Scientist: The target is Rap1a immunity protein domain-containing protein: MQISLLIATMFVATVSSKLPEGFSMGGTLYVDCLSSREFVRGYVTGWLEKWGRDEYLARRNLETPPFRAERMVDGAYFGQSVGMNFCLPANVSAKEIADDLCRFLKANPAAHDAAGDDLMMVWMKGRFECNGR

The starting antibody Fv, numbered sequentially along each chain, is: VH: DVQLQESGPSLVKPSQTLSLTCSVTGDSVTSRSWSWIRKFPGNRLEYMGYVSFTGTVDYNPSLKSRISITRDTSKNQYYLDLNSVTTEDTATYYCANSDFNYWGQGTLVTVSA VL: DIVLTQSPATLSVTPGNSVSLSCRASQSVSKELHWYQQKSHESPRLLIKYASTLESGIPSRFSGSGSGTDFTLSINSVETEDFGMYFCQQDSIDNSTFGGGTKLEIK

Folding the sequences together gives this model.
């Protein structure tokens, strides 16, 4: 009886878990904006370095032969999935980027319920769109 | 290498709008966030607000009813408008990037009848 | 608003000696505190960012320490070009404020 309830609770928690402990939601990032902004600067720069690598690989894939239709469609889908259409200004600093994210989180309480990786993609869309590219 | 230069009137009458221009060279006005700071007589510095690299603005709450910061990408400039000035707005006005490691030379604006 | 109180208001020092300047915040600013120098007729110059990180191009005789509410700018072996005003700045998301400054002058 007690053991059966504990097992059911463990299964529900395991199945419904979204993020491991220590990973960020928009709300926890906003708390960090107020009390540990150096963490937000690290979080954003880490994410952007990974994004830069992914964007580079996606672009290289589309520029590399063979240019078969199936391969080009798959490469374009991958590129869109990793944000290949985003551009970051060349001289913007980690401070400026983190502060913009923090002000976005302040202005948008609904974003506090998003997982950090989803938040980063939503935040970048409409802010870092490449001009005509 | 980024350079900033303030321009505008040195004398403004009370109740008028103070309008200043910051001309940016060595970088695009859309590649950084840009701030306005003023220094009152007696060496007191006040942060006034900024325009972000994304074009959003944030203002010092004490100025929020009177201040506007805008930018013009075609001229590579950003602007300060401060409405309804009084003699208390007499100060040296600086433009700077929002990392505060590039500053203009400053321009003294006197508000006097 | 967060009030930054700098002390002393004036500090007289003989070149070659070391000094420390204090900045106290009315509430915690974590490490979001920066130090500036301003000489007569010049624009402010960033010295220290995030309480303790030396800005590129600033001499290593400058250092900063602290977090939360109590911060210190230290100058080891003051040189004649170091005289002028020193300001601290906090940079919270809601607003940024400056301290009232410390004047460093020759003794």
């Amino acid at each position: 009886m007690q053991i059966s309830l504990l097992i059911a609770t463990m299964f529900v928690a395991t199945v419904s878990s979204k993020l491991p402990e220590g990973f960020s939601m928009g709300g926890t990032l906003y708390v960090d904006c107020l009390s540990s902004r150096e963490f937000v600067r690290g979080y954003v720069t880490g994410w952007l370095e990974k994004w830069g690598r992914d964007e580079y690989l996606a672009r290289r894939n589309l520029e590399t032969p063979p240019f078969r239709a199936e391969r080009m469609v798959d490469g374009a889908y991958f590129g869109q999935s990793v944000g290949m259409n985003f551009c970051l200004p060349a001289n913007v600093s980690a401070k400026e980027i983190a502060d913009d994210l923090c002000r976005f989180l302040k202005a948008n309480p609904a974003a506090h319920d998003a997982a950090g990786d989803d938040l980063m993609m939503v935040w970048m869309k409409g802010r870092f769109e490449c001009n005509g590219r | 290498d980024v350079q900033l230069q303030e321009s505008g009137p040195s004398l403004v009458k009370p109740s008028q709008t103070l309008s200043l221009t910051c001309s940016v060279t060595g970088d695009s006005v859309t590649s950084r966030s840009w701030s306005w700071i003023r220094k009152f007589p007696g060496n007191r510095l006040e942060y006034m607000g900024y325009v972000s690299f994304t074009g959003t603005v944030d203002y010092n709450p004490s100025l929020k009813s009177r201040i506007s910061i805008t930018r013009d990408t075609s001229k590579n400039q950003y602007y300060l408008d401060l409405n309804s000035v009084t003699t208390e707005d007499t100060a040296t006005y600086y433009c700077a990037n929002s990392d505060f490691n590039y500053w203009g030379q400053g321009t003294l604006v006197t508000v006097s009848a | 608003d967060i009030v930054l109180t700098q002390s002393p208001a004036t500090l007289s020092v003989t070149p070659g000696n070391s000094v420390s300047l204090s900045c106290r915040a009315s509430q915690s600013v974590s490490k979001e505190l920066h130090w500036y120098q301003q000489k007569s007729h010049e624009s402010p110059r960033l010295l220290i960012k995030y309480a303790s990180t030396l800005e590129s191009g600033i001499p290593s005789r400058f250092s900063g320490s602290g977090s939360g509410t109590d911060f210190t700018l230290s100058i080891n072996s003051v040189e004649t070009e170091d005289f002028g005003m020193y300001f601290c700045q906090q940079d919270s998301i809601d607003n940024s404020t400056f301290g009232g400054g410390t004047k460093l002058e020759i003794k």

All structures and binding effects here are computed predictions, not measurements.

Suppose I introduce heavy Tyr50Phe/Thr56Ser and light Tyr50Phe. What happens to binding?

Colleague: Predicted binding increases, and this becomes the best design so far. Light Phe50 still rests against target Arg41 and adds target Lys95. Heavy Phe50 stays against target Arg103 but, lacking the hydroxyl, loses its hydrogen bond. Heavy position 56 gives up only glancing contacts. The new packing may help, though the contacts don't clearly explain the gain.

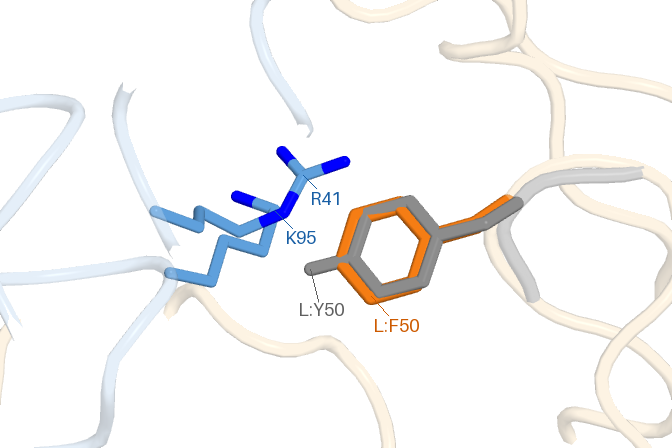
Light Tyr50Phe near target Arg41 and Lys95, with the old side chain gray, the new one orange and target residues blue. Here and below, any dashes link polar atoms that lie close in one sampled model; the discussion ignores those that don't recur across predictions.

Scientist: Building on that, is the effect of heavy Ser31Asn/Ser33Tyr/Phe50Tyr and light Phe50Tyr on affinity positive, negative, or null?

Colleague: Negative, as modelled, so we keep none of them. Heavy Tyr33 trades serine's side-chain hydrogen bond to target Glu96 for one to target Asp100. Meanwhile heavy Phe53 loses its packing against target Val92, Glu96 and Ile97, which suggests the two rings compete for space.

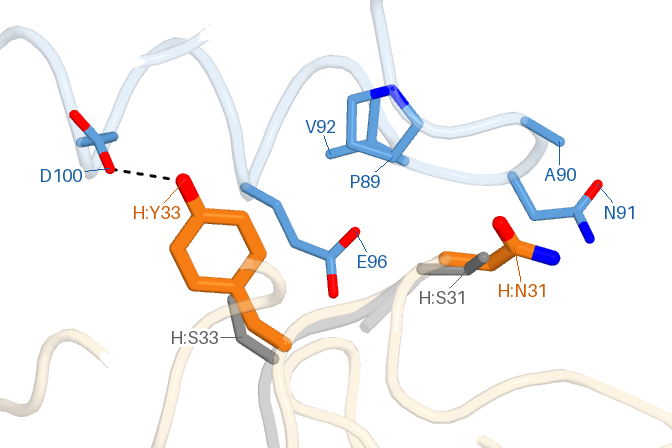
Heavy Ser31Asn/Ser33Tyr beside target Ala90, Val92, Glu96 and Asp100.

Scientist: Any binding penalty from heavy Ser52Asn/Phe53Leu/Ser98Tyr and light Ile93Leu?

Colleague: None; it's a predicted bonus, and this mutant is now the best design so far. In CDR-H3, heavy Ser98 offers only a backbone hydrogen bond to target Lys95. Tyrosine instead lies along target Glu96, Asp99 and Arg103 and hydrogen-bonds to Asp99 and Arg103. A ring with a polar tip plausibly suits that charged helix, though its effect isn't isolated. Heavy Leu53 keeps target Pro89, Val92, Glu96 and Phe128 but loses Ile97 and Asp100. Light Leu93 adds target Arg37, while heavy position 52 remains marginal.

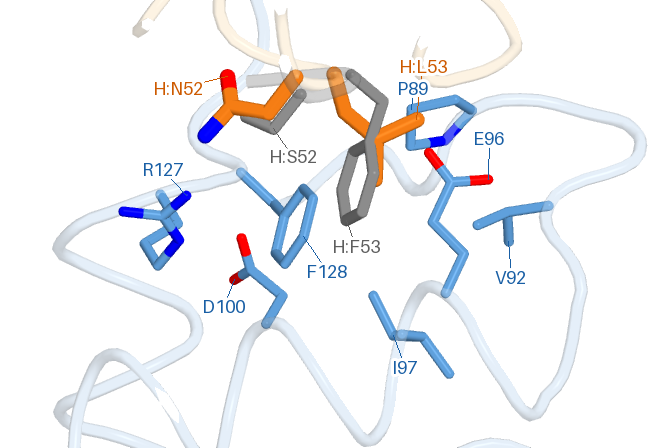
Heavy Ser52Asn/Phe53Leu with target Pro89, Val92, Glu96, Asp100 and Phe128.

Scientist: From there, what happens with heavy Arg32Tyr/Leu53Lys and light Asp94Tyr?

Colleague: Predicted binding decreases. Of leucine's partners, heavy Lys53 keeps only target Pro89; a charge probably fits this largely nonpolar patch poorly. Light Tyr94 touches target Lys106 but cannot form aspartate's salt bridge. Heavy Tyr32 settles against target Asn91, apparently too little to compensate.

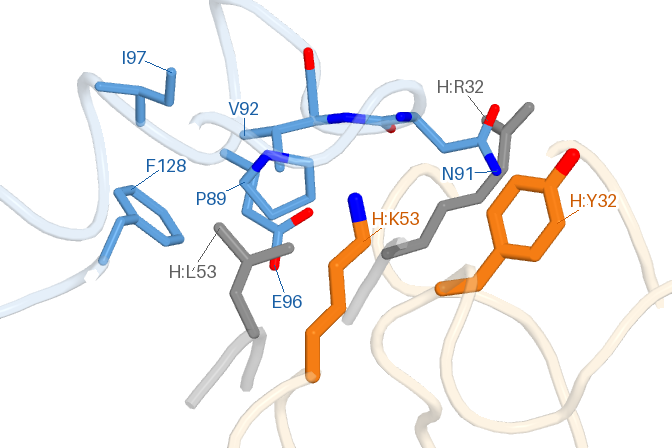
Heavy Arg32Tyr/Leu53Lys near target Pro89, Asn91, Val92 and Phe128.

Scientist: Is heavy Thr30Pro/Phe50Tyr/Tyr98Ser/Asp99Glu positive, negative, or null for affinity?

Colleague: Strongly negative in the prediction, with no reliable pose from which to read new contacts. Removing the heavy Tyr98 ring from target Asp99 and Arg103 is one plausible cause.

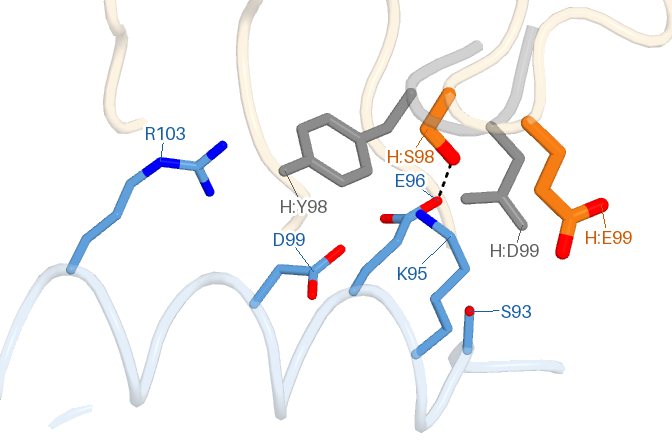
Heavy Tyr98Ser/Asp99Glu with target Ser93, Lys95, Asp99 and Arg103.

Scientist: Any penalty from heavy Arg32Ile/Ser33Glu/Phe50Tyr and light Asp91Asn?

Colleague: Yes, a large predicted one, and the antibody's placement is uncertain. In the best design so far, heavy Ser33 hydrogen-bonds to target Glu96, so glutamate there could be repelled. Light Asn91 also lacks the charge that pairs aspartate with target Lys95.

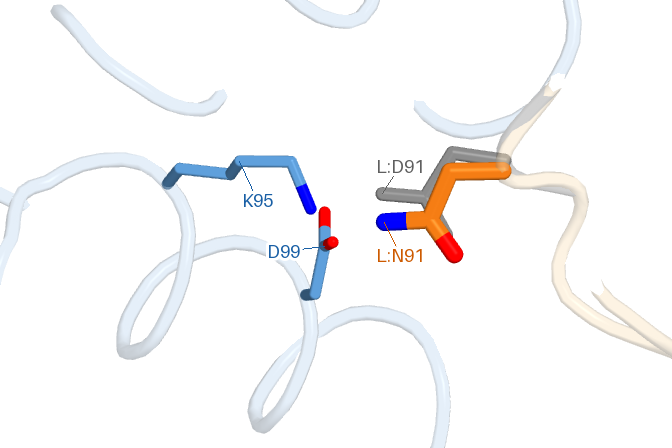
Light Asp91Asn, overlaid on the earlier design's pose, near target Lys95 and Asp99.

Scientist: Say I introduce heavy Tyr98Asn/Asp99Glu and light Phe50Tyr/Asn95Leu. What happens?

Colleague: Computed binding falls sharply. Heavy Asn98 hydrogen-bonds to target Glu96 but seems too short to reach tyrosine's other partners, target Asp99 and Arg103. Heavy Glu99 loses the bond to target Ser93, and the salt bridge from heavy Asp58 to target Arg103 disappears. A new hydrogen bond from light Tyr50 to target Lys95 doesn't rescue the mutant.

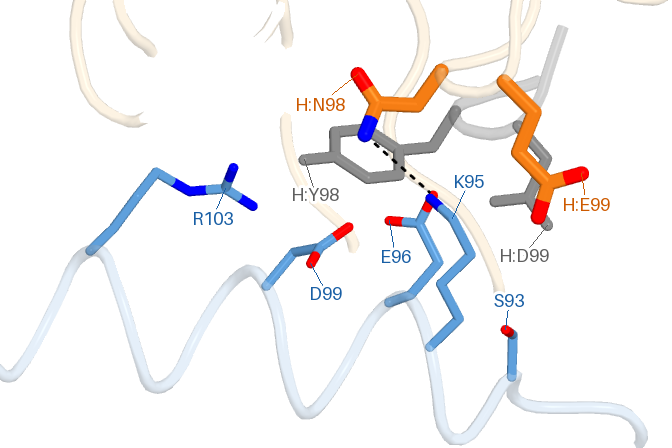
Heavy Tyr98Asn/Asp99Glu beside target Ser93, Glu96, Asp99 and Arg103.

Scientist: Is the effect of heavy Asp27Ser/Ser31Met and light Glu32Asp positive, negative, or null?

Colleague: Very negative, as modelled, and the antibody sits differently. Heavy position 31 moves from the edge of the target loop around Ala90 to target Gly126, and heavy position 27 drifts off target Asn91. Light Asp32 forms a salt bridge with target Arg37, whereas glutamate pairs with target Arg41. With the whole pose changed, the cause is hard to assign.

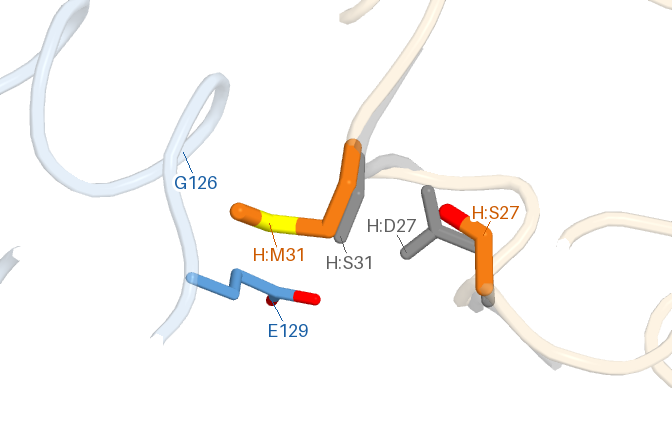
Heavy Asp27Ser/Ser31Met near target Gly126 and Glu129, with the old binder overlaid on the new pose.

Scientist: Does heavy Leu53Ile/Asp99Glu with light Phe50Leu carry a penalty?

Colleague: Yes, a penalty is predicted. Heavy Ile53 keeps target Pro89 but loses Val92, Glu96 and Phe128, suggesting that shape matters here as well as hydrophobicity. Heavy Glu99 still bonds to target Ser93, but both it and light Leu50 lose their packing against target Lys95.

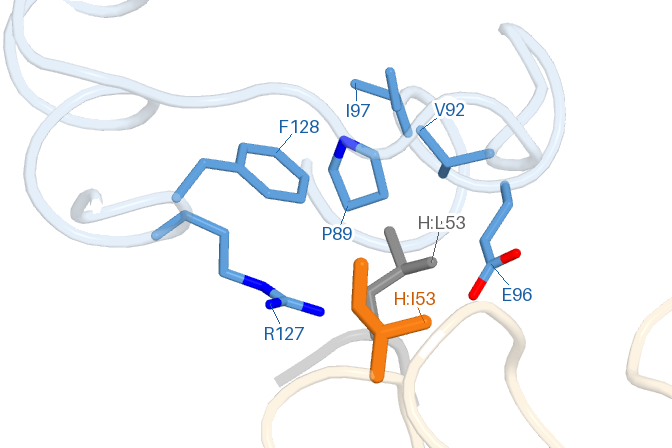
Heavy Leu53Ile with target Pro89, Val92, Glu96 and Phe128.

Scientist: What happens to binding with heavy Asp99Phe and light Ser30Ala/Leu93Phe?

Colleague: It is expected to drop steeply. Light Phe93 leaves target Arg37 but covers more surface than leucine, including target Cys33, Leu34 and Lys106. However, heavy Phe99 loses the hydrogen bond to target Ser93, and light Ala30 loses that to the backbone of target Ser35. Extra packing may be a poor exchange for those polar bonds.

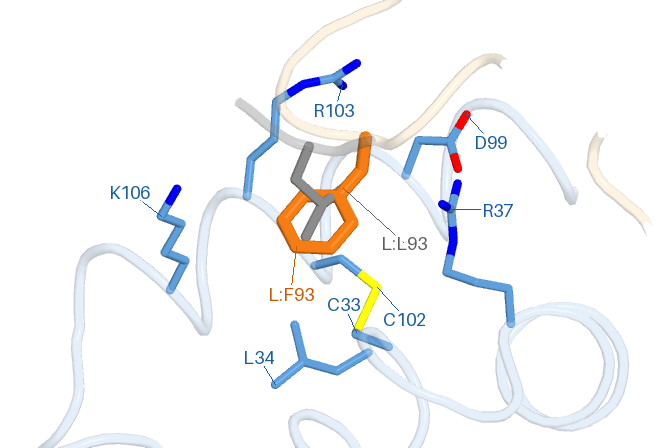
Light Leu93Phe among target Cys33, Leu34, Arg37, Cys102 and Lys106.

Scientist: And heavy Phe50Ser/Tyr98Phe with light Asp91Gly: positive, negative, or null?

Colleague: Strongly negative, by prediction. No trustworthy pose emerges, so I can only reason from what is removed: the heavy Phe50 ring against target Arg103, the heavy Tyr98 hydroxyl, and the light Asp91 charge facing target Lys95. Any of them could matter.

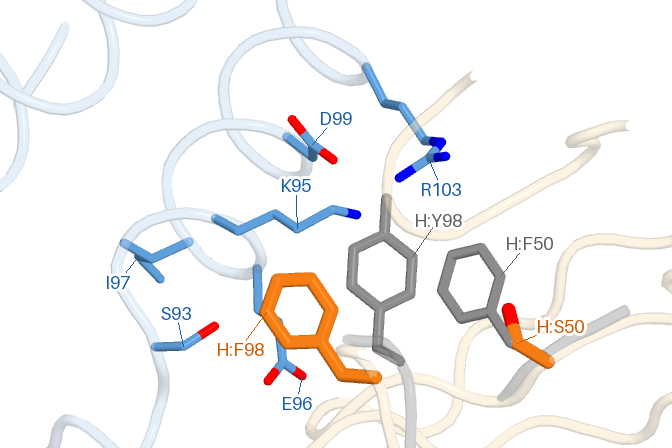
Heavy Phe50Ser/Tyr98Phe, placed on the earlier design's pose, with target Glu96, Asp99 and Arg103.

Scientist: Any penalty from heavy Leu53Phe/Phe100Tyr and light Phe50Tyr/Leu93Ile?

Colleague: None to speak of in the prediction, and no bonus either, so the best design so far stands. Heavy Phe53 regains target Ile97 and Asp100, and light Ile93 adds target Asp99 and Arg103. Light Tyr50 loses target Lys95, and heavy position 100 has no stable contact either way. Since heavy 53 and light 93 revert here without evident cost, heavy Tyr98 looks a likelier source of the earlier gain.

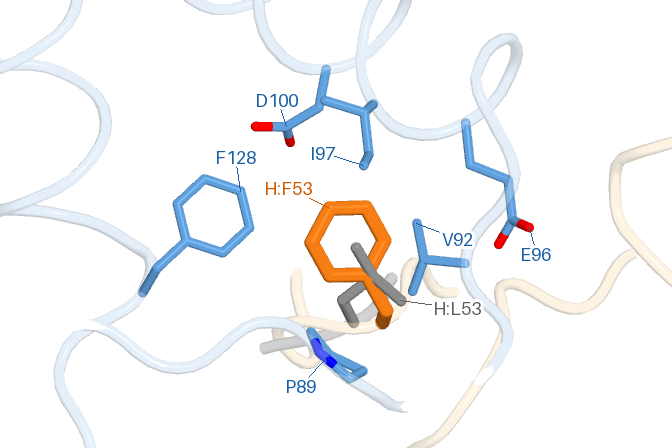
Heavy Leu53Phe beside target Pro89, Val92, Ile97, Asp100 and Phe128.

Scientist: Suppose I introduce heavy Ser33Gly/Phe50Tyr/Leu53Thr/Tyr98Leu. What happens?

Colleague: Predicted binding decreases greatly. Heavy Leu98 touches target Glu96 but loses Asp99 and Arg103, and heavy Gly33 keeps only its backbone bond to target Glu96. Heavy Thr53 gains hydrogen bonding to that glutamate while leaving target Phe128, and heavy Tyr50 bonds to target Arg103. The losses apparently outweigh these additions.

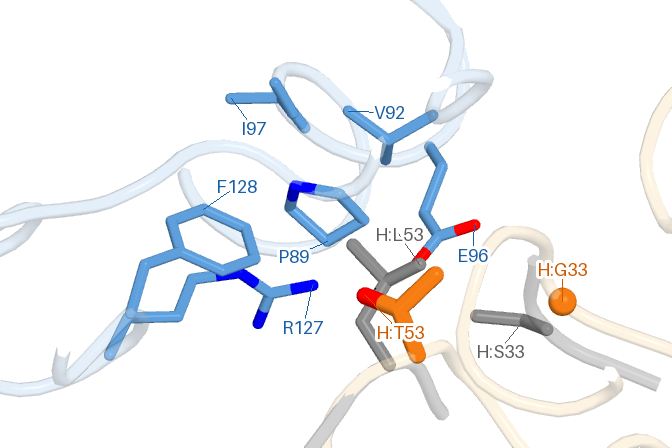
Heavy Ser33Gly/Leu53Thr near target Pro89, Val92, Glu96 and Phe128.

Scientist: Is heavy Asn52Asp with light Glu32Tyr/Phe50Lys positive, negative, or null?

Colleague: The computed effect is very negative, with no dependable pose. Light Tyr32 removes the acid paired with target Arg41, while light Lys50 would put a positive charge beside target Arg41 and Lys95. Heavy Asp52 would sit near target Asp100, so charge mismatch is a reasonable guess.

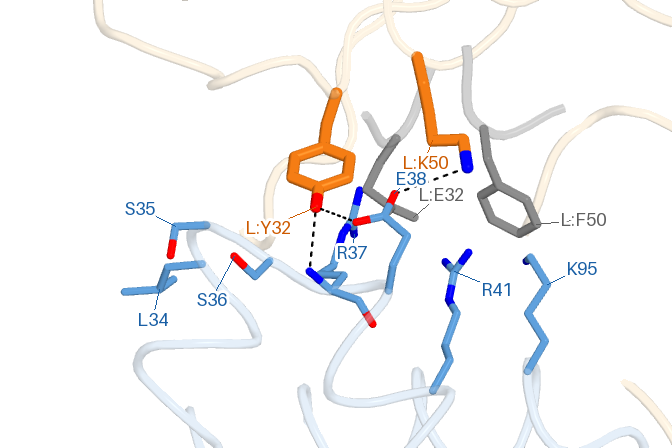
Light Glu32Tyr/Phe50Lys with target Arg37, Glu38, Arg41 and Lys95.

Scientist: Any binding penalty from heavy Phe50His and light Ser30Met/Glu32Tyr?

Colleague: Yes, a large one is predicted, and again the pose is unresolved. Light Tyr32 cannot keep the salt bridge to target Arg41, and light Met30 lacks the hydroxyl that bonds to target Ser35. Both may contribute, as may the more polar heavy His50 near target Arg103.

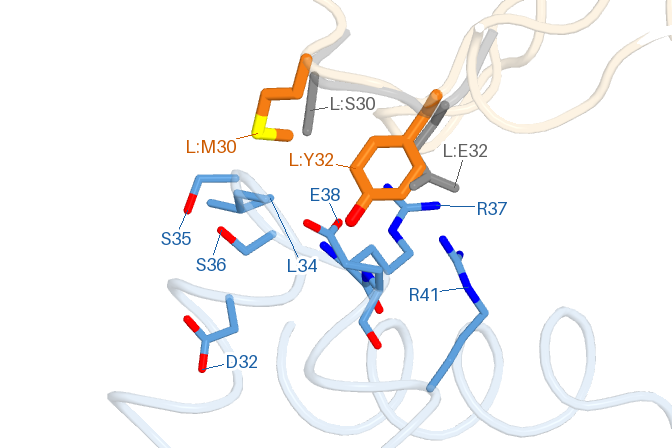
Light Ser30Met/Glu32Tyr, overlaid on the earlier design's pose, near target Ser35, Arg37 and Arg41.

Scientist: What happens if I introduce heavy Asp27Glu/Thr54Asn/Tyr98Phe and light Ser30Thr?

Colleague: Modelled binding falls a long way, although the mutations look mild. The complex is too uncertain to show contacts. Heavy Phe98 lacks the hydroxyl for bonding to target Asp99 and Arg103, but disturbing heavy Thr54 against target Arg127, or light Ser30 at target Ser35, could also matter.

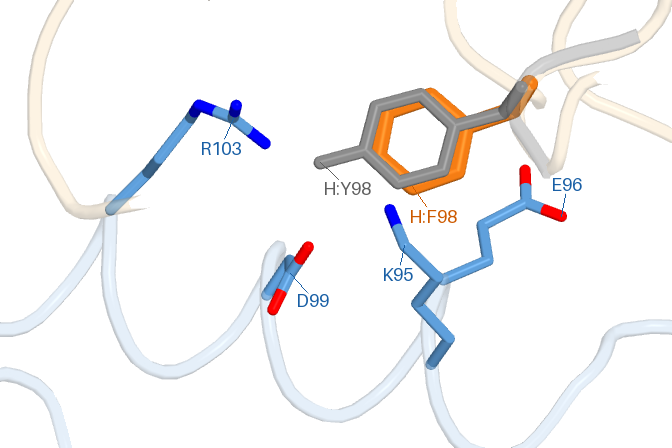
Heavy Tyr98Phe, placed on the earlier design's pose, beside target Glu96, Asp99 and Arg103.

Scientist: Is the effect of heavy Thr30Gln/Phe50Tyr/Tyr98Asn/Asp99Tyr positive, negative, or null?

Colleague: Strongly negative, as predicted. Heavy Asn98 retains only target Glu96. Heavy Tyr99 hydrogen-bonds to target Asp99 and the backbone of target Lys95, but gives up target Ser93. Target Arg103 gains a bond from heavy Tyr50 and loses its salt bridge with heavy Asp58. A tyrosine next door seems unable to stand in for heavy Tyr98.

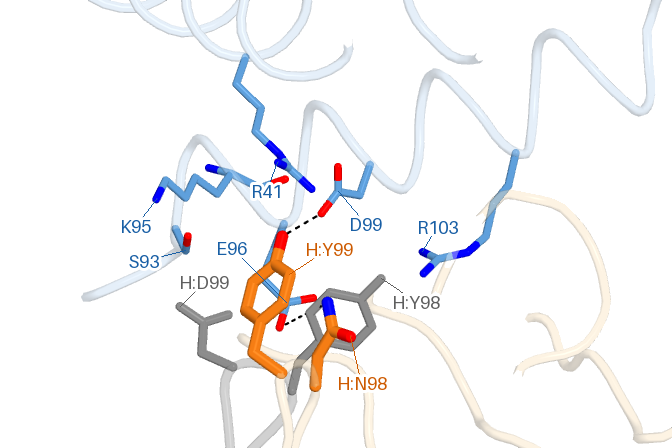
Heavy Tyr98Asn/Asp99Tyr with target Ser93, Lys95, Glu96, Asp99 and Arg103.

Scientist: Which design is best overall?

Colleague: The one carrying heavy Tyr50Phe/Ser52Asn/Phe53Leu/Thr56Ser/Ser98Tyr and light Tyr50Phe/Ile93Leu. It is predicted to bind far better than the start, with a confidently modelled interface. Its sequence is: VH: DVQLQESGPSLVKPSQTLSLTCSVTGDSVTSRSWSWIRKFPGNRLEYMGFVNLTGSVDYNPSLKSRISITRDTSKNQYYLDLNSVTTEDTATYYCANYDFNYWGQGTLVTVSA VL: DIVLTQSPATLSVTPGNSVSLSCRASQSVSKELHWYQQKSHESPRLLIKFASTLESGIPSRFSGSGSGTDFTLSINSVETEDFGMYFCQQDSLDNSTFGGGTKLEIK

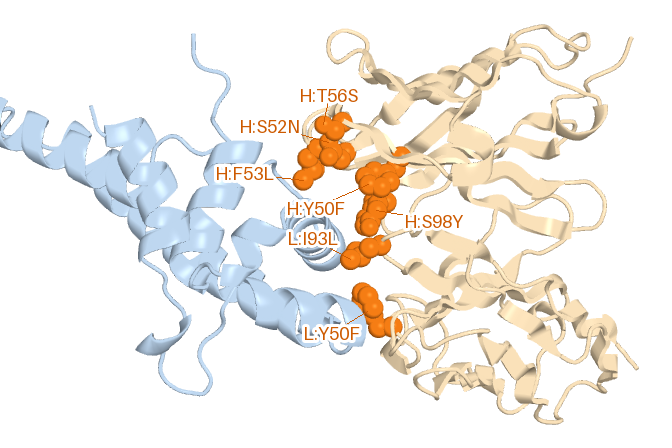
The whole final complex, with the target pale blue, the binder pale orange and side chains that differ from the start as orange spheres.

Scientist: So what does this target want from a binder?

Colleague: The mutations come in groups, so each preference is an inference. On the heavy chain, the predictions favor Tyr98, with both ring and hydroxyl, at target Asp99 and Arg103, while heavy Phe50 and Asp58 also hold that arginine. They favor leucine or phenylalanine at heavy 53 against target Pro89, Val92 and Phe128, a small polar heavy Ser33 at target Glu96, and heavy Asp99 at target Ser93.

On the light chain, they favor acids facing the target's bases: light Glu32 for target Arg41, light Asp91 for target Lys95 and light Asp94 for target Lys106. Light Ser30 adds a hydrogen bond, while an aromatic ring at light 50 and leucine or isoleucine at light 93 supply packing.

The predictions disfavor replacing heavy Tyr98 or Asp99, removing those light-chain acids, putting bulk or negative charge at heavy 33, and using a charged or beta-branched side chain at heavy 53. Added contact elsewhere does not appear to repay the loss of these well-matched pairs.